Our target is a RelE family protein, with this sequence: MGEYDVLLGDDAREFLDVADGKTERICRETLGYLAENPYPGRGRGDTERLPIDGRRDRYRMHISRTYTAIYTVLEDEAEVRVLEIVPIDEAHKRYGF

We start from this 81-residue minibinder: MSAAERFIAALRRRPGELERLGREFVEEVRRDPGAFSEEEVLEAIRAMFKVAKARRSRRDFLAAREFKRAIYAATGVLEFL

Modelled complex:
């Protein structure tokens, strides 16, 4: 059992359901890094805290320079919840980073 | 009172029995996963962690994590990676 349970929300599941097998495998492997430590600078992966209108509870992880996963961390439950996976271009448009 | 509400009440009444009560509820959920809504599942999980935190017990915290994994696996409310 890793330090955190990584869970996929509905939007992340929908993305993976329609992805090809290689994309799904890469996403799951890369997201697996969050199980040890999901915080930027402390774990594996290209992660960063996402500054959305003063919110402090959102993070992003780039996957294979192609996709961005948006996640939150529920520390009291040792849980990382992956909220969505979208192409990096779409993430830039939605969140301005 | 739903089965999830009875579980939460029992857990609050006997917090020292967290591990046993959790296992019993997991068995109940496994017998009929469709009888439990997403809201009920999430409330039961929150209650486990709230009680474990209040008891300051690493053993109870780990038991709450195992409970969460079993409940999600049985109900499919959220998918583990």
């Amino acid at each position: 059992m890793g330090e955190y349970d990584v869970l996929l929300g509905d939007d992340a599941r929908e993305f993976l359901d329609v992805a090809d097998g290689k994309t799904e495998r890469i996403c799951r492997e890369t997201l697996g890094y969050l199980a040890e430590n999901p915080y930027p600078g402390r774990g594996r992966g290209d992660t960063e805290r996402l500054p959305i209108d003063g919110r402090r509870d959102r993070y992003r992880m780039h996957i294979s320079r192609t996709y961005t996963a948006i996640y939150t961390v529920l520390e009291d439950e040792a849980e990382v919840r992956v909220l969505e996976i979208v192409p990096i271009d779409e993430a830039h448009k939605r969140y301005g980073f | 009172m739903s089965a999830a509400e009875r579980f939460i009440a029992a857990l609050r009444r006997r917090p020292g029995e967290l591990e046993r009560l959790g296992r019993e509820f997991v068995e109940e959920v496994r017998r009929d996963p469709g009888a439990f809504s997403e809201e009920e599942v999430l409330e039961a999980i929150r209650a486990m962690f709230k009680v474990a935190k209040a008891r300051r017990s690493r053993r109870d915290f780990l038991a709450a994590r195992e409970f969460k994994r079993a409940i999600y696996a049985a109900t499919g409310v959220l998918e583990f990676l």

Every structure and every effect on binding described here comes from a prediction model, not from a laboratory experiment.

The first trial is F80G, in the binder's tail, where Phe80 lies against the target's Asp5 and Leu7. The calculation strongly disfavors it. The binder can no longer be placed reliably, probably because glycine leaves that surface uncovered and loosens the tail. The starting design remains the parent, the best design so far, on which each trial builds.

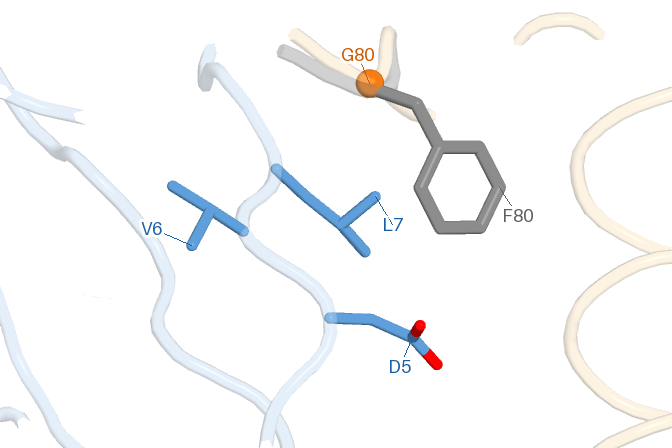
F80G, with the old side chain in gray, the new residue in orange, and target Asp5, Val6 and Leu7 in blue. In every panel, a dashed line is a polar contact in that particular model; only those that persist from model to model count as bonds in the text.

Next door we try L81H. Binder Leu81 hydrogen-bonds to target Val6, backbone to backbone, and nestles among Val6, Leu8, Arg28 and Leu31. The variant ranks far lower. No dependable binding arrangement emerges, which suggests histidine is too polar for this largely hydrophobic patch.

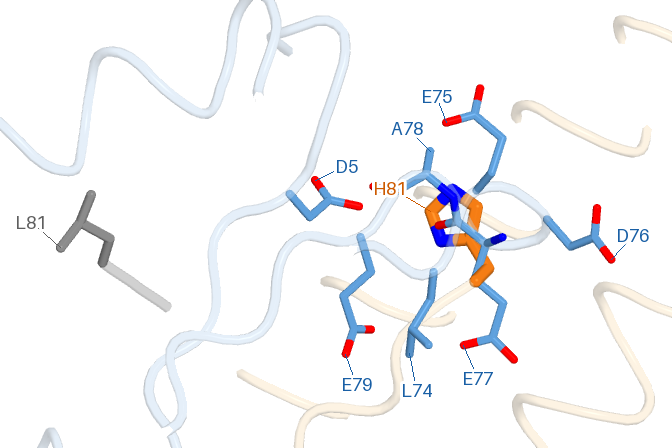
L81H laid onto the parent's pose, with target Asp5 and Leu74 through Glu79 drawn.

R65L+K68G takes us to helix 4. Both original residues form salt bridges with target Asp5. Arg65 also touches the target's first residues and Ala78, while Lys68 reaches target Glu79 and the Glu77 backbone. The modelled interaction gets much weaker. The binder's position becomes uncertain, plausibly because this acidic surface loses its positive partners, though we cannot separate the substitutions here.

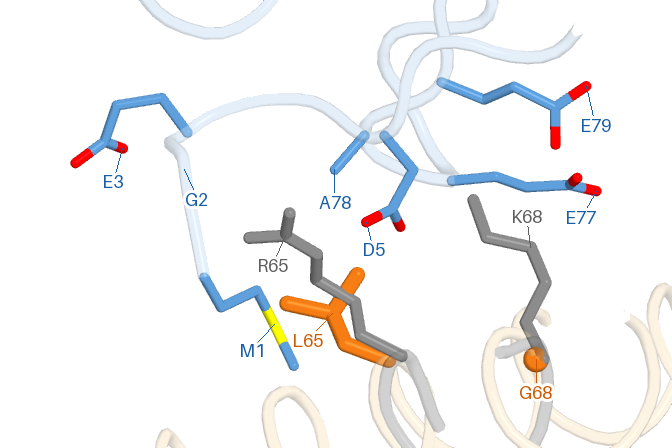
R65L+K68G laid onto the parent's pose, near target Met1, Asp5, Glu77 and Glu79.

R69L replaces another salt-bridge partner of target Asp5 on that helix. The ranking hardly moves, and the parent stays. Leucine rests against target Asp5 and Leu7, and binder Lys68 gains a salt bridge to target Glu77, which may offset what is lost.

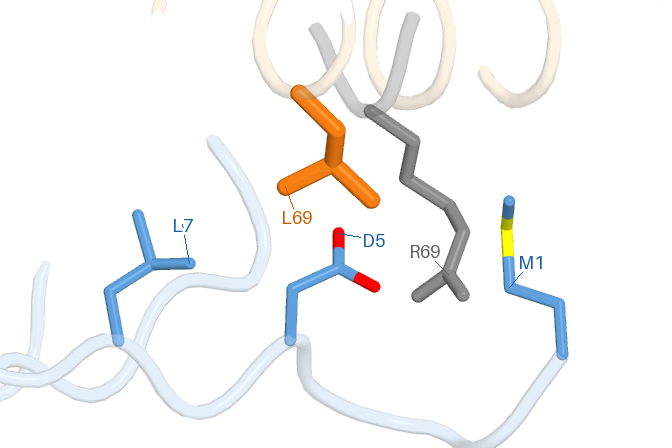
R69L beside target Met1, Asp5 and Leu7.

Now consider L42F+L78F. Leu42, in helix 3, has no consistent contact with the target, while Leu78, in the tail, touches target Leu7. This pair ranks higher and becomes the parent. Phe78 spreads across target Leu7, Gly9 and Arg81, whereas Phe42 only grazes Arg81. The broader coverage by Phe78 is the likelier explanation, but neither substitution is tested alone.

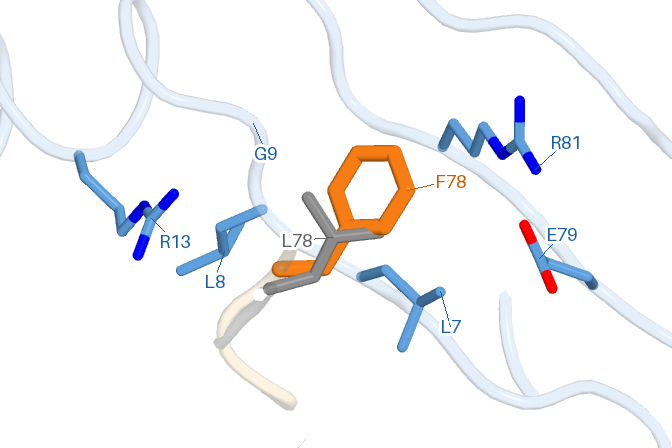
L78F among target Leu7, Gly9 and Arg81.

K68N changes just the lysine that bridges target Asp5 and Glu79 and hydrogen-bonds to the Glu77 backbone. It is heavily disfavored. The model finds no convincing complex, presumably because asparagine has neither the charge nor the reach to span those acids.

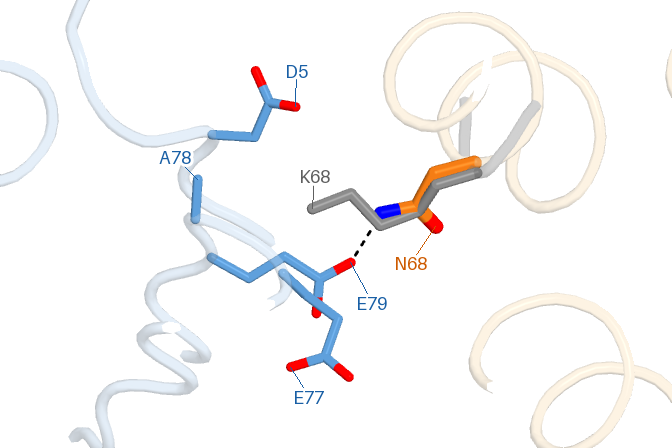
K68N facing target Asp5, Glu77, Ala78 and Glu79.

In Y72R, the outgoing helix 4 tyrosine leans on target Leu7 and hydrogen-bonds to target Arg81. The result ranks far below the parent, with no trustworthy placement. Arginine probably covers the leucine poorly and brings a positive charge too near Arg81.

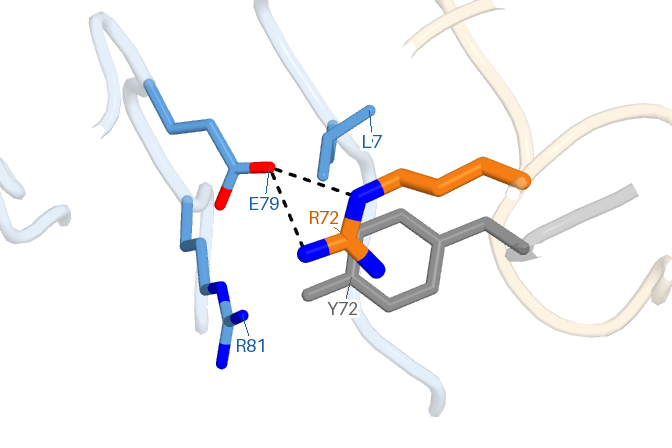
Y72R with target Leu7, Glu79 and Arg81.

K53L+F78D alters a helix 3 lysine paired with target Asp76, along with the ring covering target Leu7, Gly9 and Arg81. The modelled interaction weakens sharply. There is no reliable structure to inspect, but I suspect that aspartate is costly on a patch suited to a hydrophobic residue. K53L may also contribute.

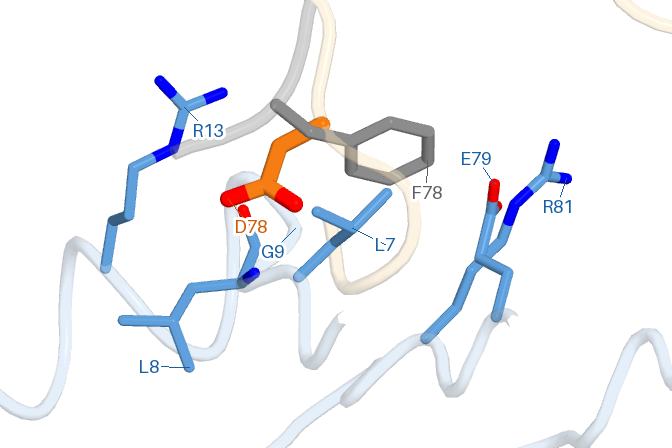
F78D laid onto the parent's pose, near target Leu7, Gly9 and Arg81.

Back on helix 4, we have F61Y+R65H. Both old residues touch target Ala78, and Arg65 also engages target Met1, Gly2 and Asp5. The calculation disfavors the pair. Tyr61 merely brushes target Glu3 and Ala78. His65 keeps the packing, but loses the Gly2 backbone bond and offers Asp5 only a hydrogen bond. The missing charge could account for part of the drop.

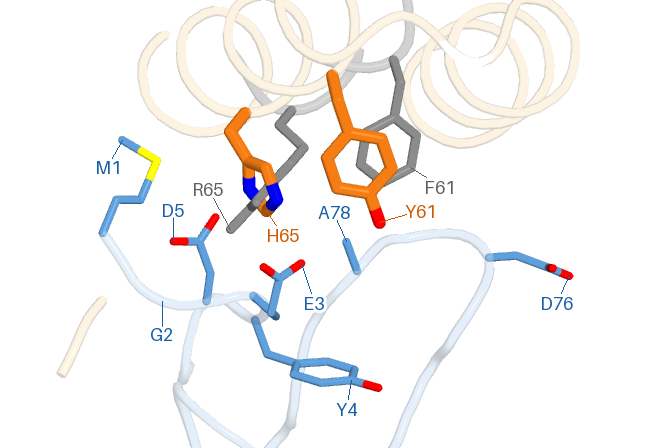
F61Y+R65H around target Met1, Glu3, Asp5 and Ala78.

Our next trial is F49I+E79R. Phe49, in helix 3, rests on target Glu77. The binder's own Glu79, in the tail, pairs its backbone with target Leu8, touches Arg13 and forms a salt bridge with Arg28. This variant ranks much lower, and its docking is unresolved. An arginine among target arginines may be repelled, although losing the Phe49 ring could matter too.

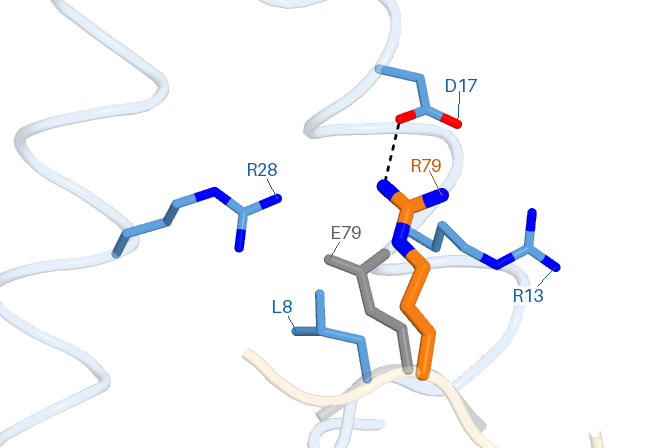
E79R near target Leu8, Arg13, Asp17 and Arg28.

K53A+L81Y replaces the partner of target Asp76 and the terminal leucine in the patch around target Val6. The calculation is essentially indifferent, so we keep the parent. Ala53 makes no lasting contact, while Tyr81 preserves the backbone bond and lies against target Val6, Leu31 and Gly32. Unless the effects cancel, that salt bridge seems dispensable and the patch accepts a larger ring.

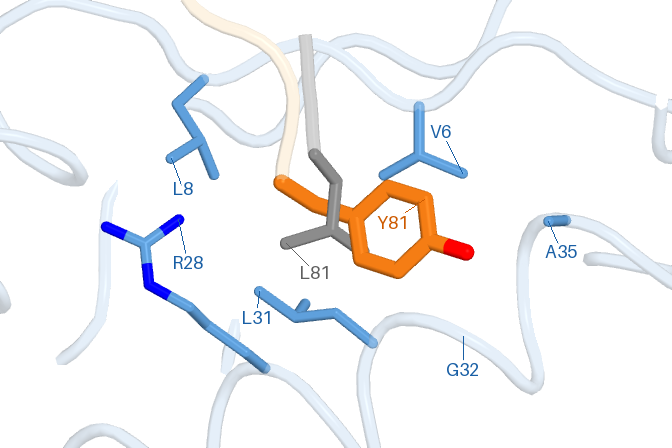
L81Y against target Val6, Leu31 and Gly32.

With I45N, we change a helix 3 residue that only skims target Glu77. It ranks about level with the parent and is not kept. Asparagine hydrogen-bonds to Glu77, but that may do little more than replace a bond to water.

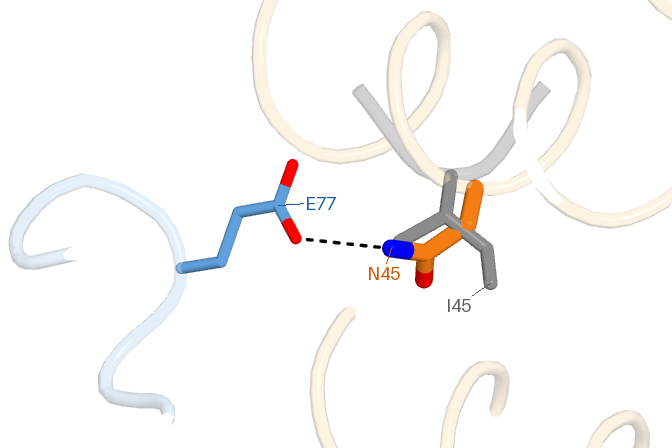
I45N next to target Glu77.

R69Y revisits the arginine paired with target Asp5. The modelled interaction becomes far weaker. Tyrosine touches and hydrogen-bonds to Asp5, but binder Arg65 lets go of target Met1 and Gly2, and binder Phe61 leaves target Ala78. Since leucine is tolerated here in the starting design, the bulky ring disturbing its neighbors is a better explanation than lost charge alone.

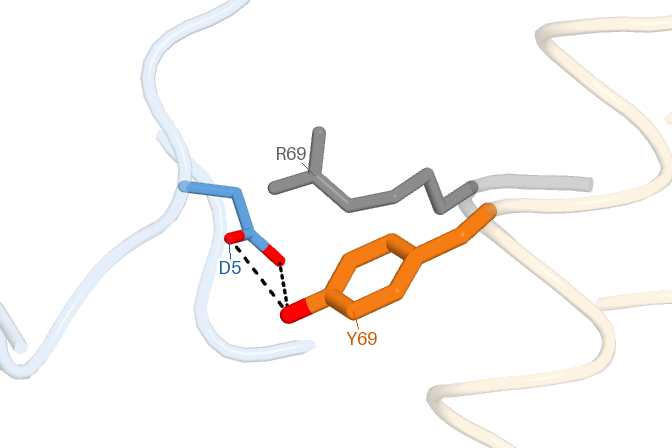
R69Y alongside target Asp5.

Y72R+F78D replaces both of the binder rings that contact target Leu7 and Arg81. The combination is strongly disfavored. Again no credible complex forms, consistent with this surface needing nonpolar cover that a pair of opposite charges cannot supply.

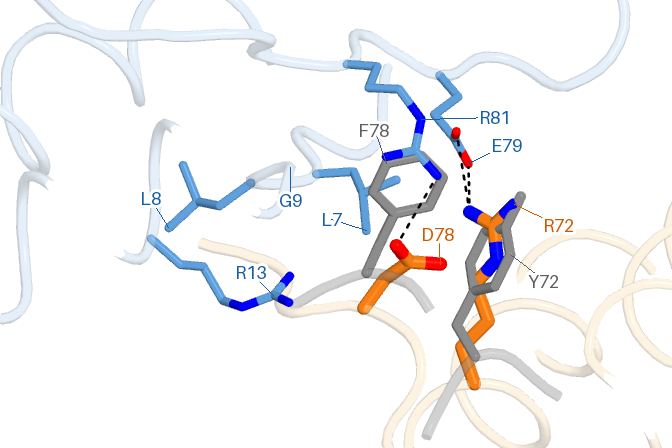
Y72R+F78D around target Leu7, Gly9, Glu79 and Arg81.

L81K returns to the leucine seated among target Val6, Leu8, Arg28 and Leu31. This one ranks lower. Lys81 holds no stable contact, and even the backbone bond to Val6 goes. A positive charge is probably unwelcome in a hydrophobic site bordered by arginine.

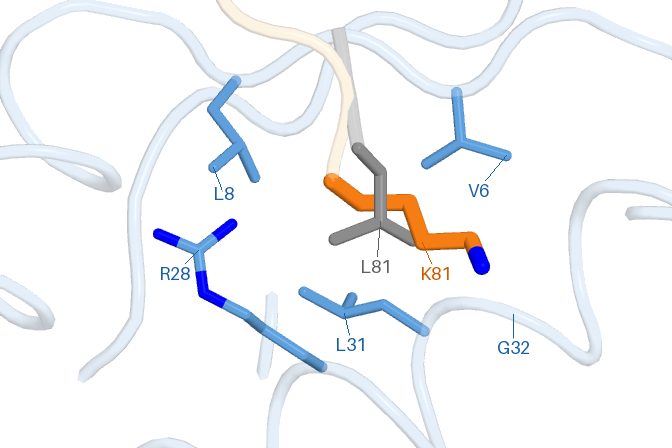
L81K with target Val6, Leu8, Arg28 and Leu31.

E79Q neutralizes the tail glutamate that contacts target Leu8 and Arg13 and pairs with Arg28. The calculation favors it, giving us a new parent. Gln79 loses the salt bridge but keeps the Leu8 backbone bond and the Arg13 contact. Elsewhere, binder Lys68 gains a bond to the target's Ala78 backbone and packs against target Glu79. That closer fit may help, though the contacts do not fully explain the gain.

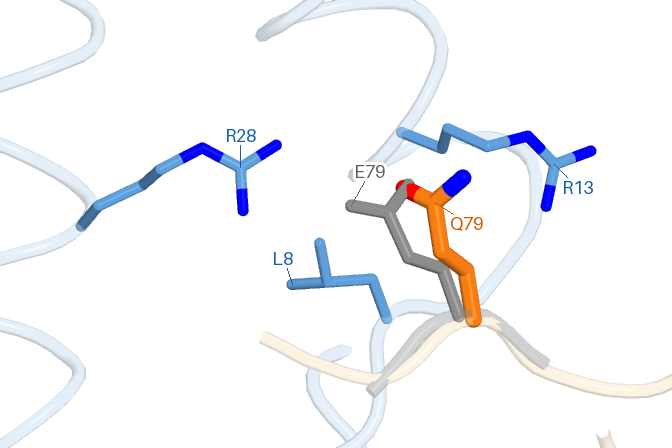
E79Q beside target Leu8, Arg13 and Arg28.

Y72L exchanges the tyrosine lying on target Leu7 for a smaller hydrophobic residue. The modelled interaction gets weaker. Leucine still reaches Leu7, but binder Lys68 loses its newly gained contacts and binder Phe80 leaves target Asp5. Tyrosine's size and hydroxyl may help position the surrounding interface.

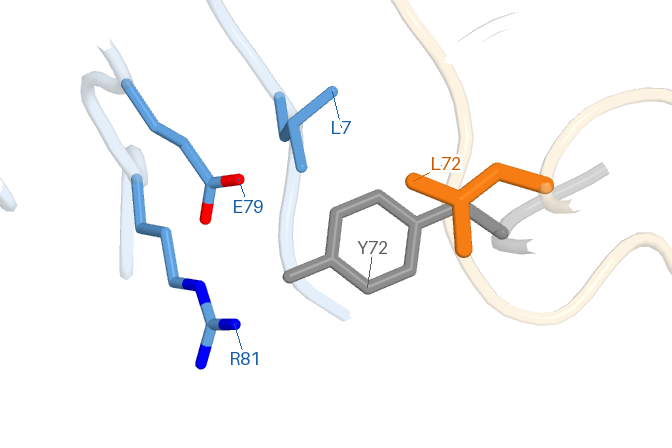
Y72L near target Leu7, Glu79 and Arg81.

F80L puts leucine in place of the tail ring that touches target Asp5 and Leu7. It ranks far higher and is carried forward. Leu80 touches the same residues, and binder Arg69 now packs against Asp5 as well. Given the glycine result, this site seems to need a hydrophobic side chain, with leucine perhaps fitting more easily. Such similar contacts leave the size of the gain unexplained.

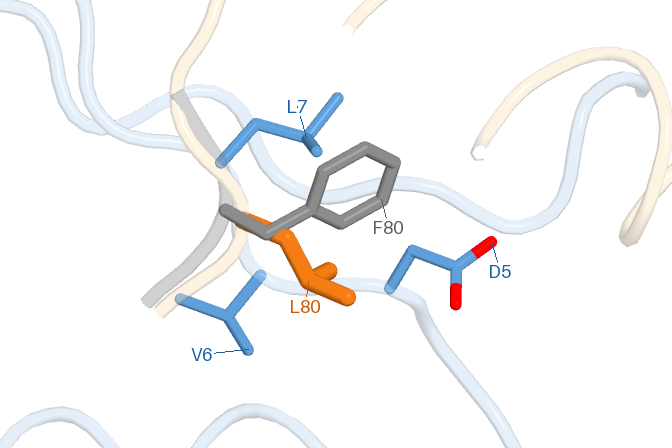
F80L against target Asp5, Val6 and Leu7.

F49N+R69H changes the ring on target Glu77 and the arginine that now touches target Met1 besides pairing with Asp5. The pair is strongly disfavored, so the parent stands. Asn49 scarcely reaches Glu77, His69 trades the salt bridge for a hydrogen bond, and binder Arg65 and Lys68 each lose a bond to the target backbone. A ring at position 69 may again unsettle its neighbors, but either substitution could be responsible.

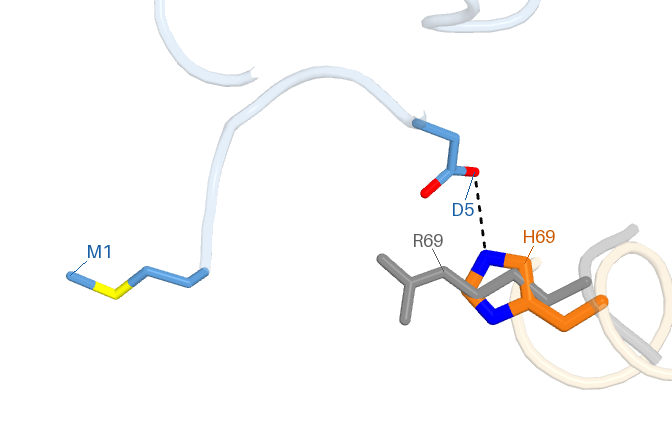
R69H with target Met1 and Asp5.

The best design overall is therefore L42F+L78F+E79Q+F80L, which ranks far above the start and has a confidently predicted interface. Its sequence is: MSAAERFIAALRRRPGELERLGREFVEEVRRDPGAFSEEEVFEAIRAMFKVAKARRSRRDFLAAREFKRAIYAATGVFQLL

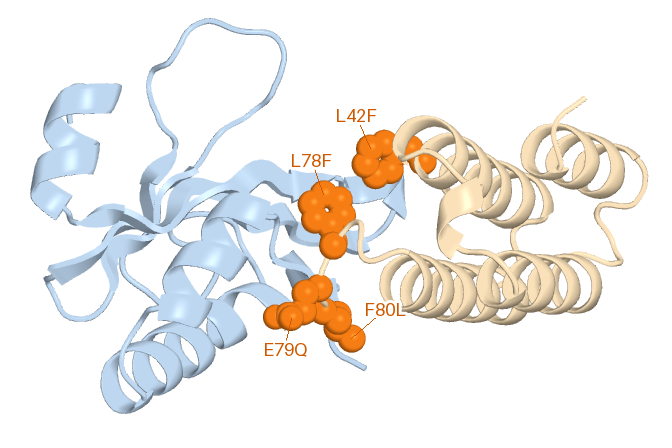
The whole final complex, with the target in pale blue, the binder in pale orange and the side chains that differ from the start as orange spheres.

So what does this target want from a binder? The predictions favor a tail whose backbone pairs with the target strand at Val6 and Leu8, supported by hydrophobic side chains: phenylalanine at binder position 78, leucine at 80, and leucine or possibly tyrosine at 81. Between them, at 79, neutral glutamine is preferred to glutamate.

On helix 4, they favor long, positive side chains facing target Asp5 and Glu79, most clearly Lys68 and probably Arg65, with Tyr72 covering target Leu7. On helix 3, Phe42 and Phe49 add packing, though neither is tested alone, while positions 45 and 53 appear forgiving.

The predictions argue against glycine at binder position 80, histidine or lysine at 81, asparagine at 68, tyrosine at 69, and arginine or leucine at 72. Aspartate at 78, arginine at 79 and histidine at 69 are also suspect, though seen only in combination. In these models, an extra hydrogen bond or salt bridge at the edge counts for less than well-fitted nonpolar packing and positive charge at the acidic center.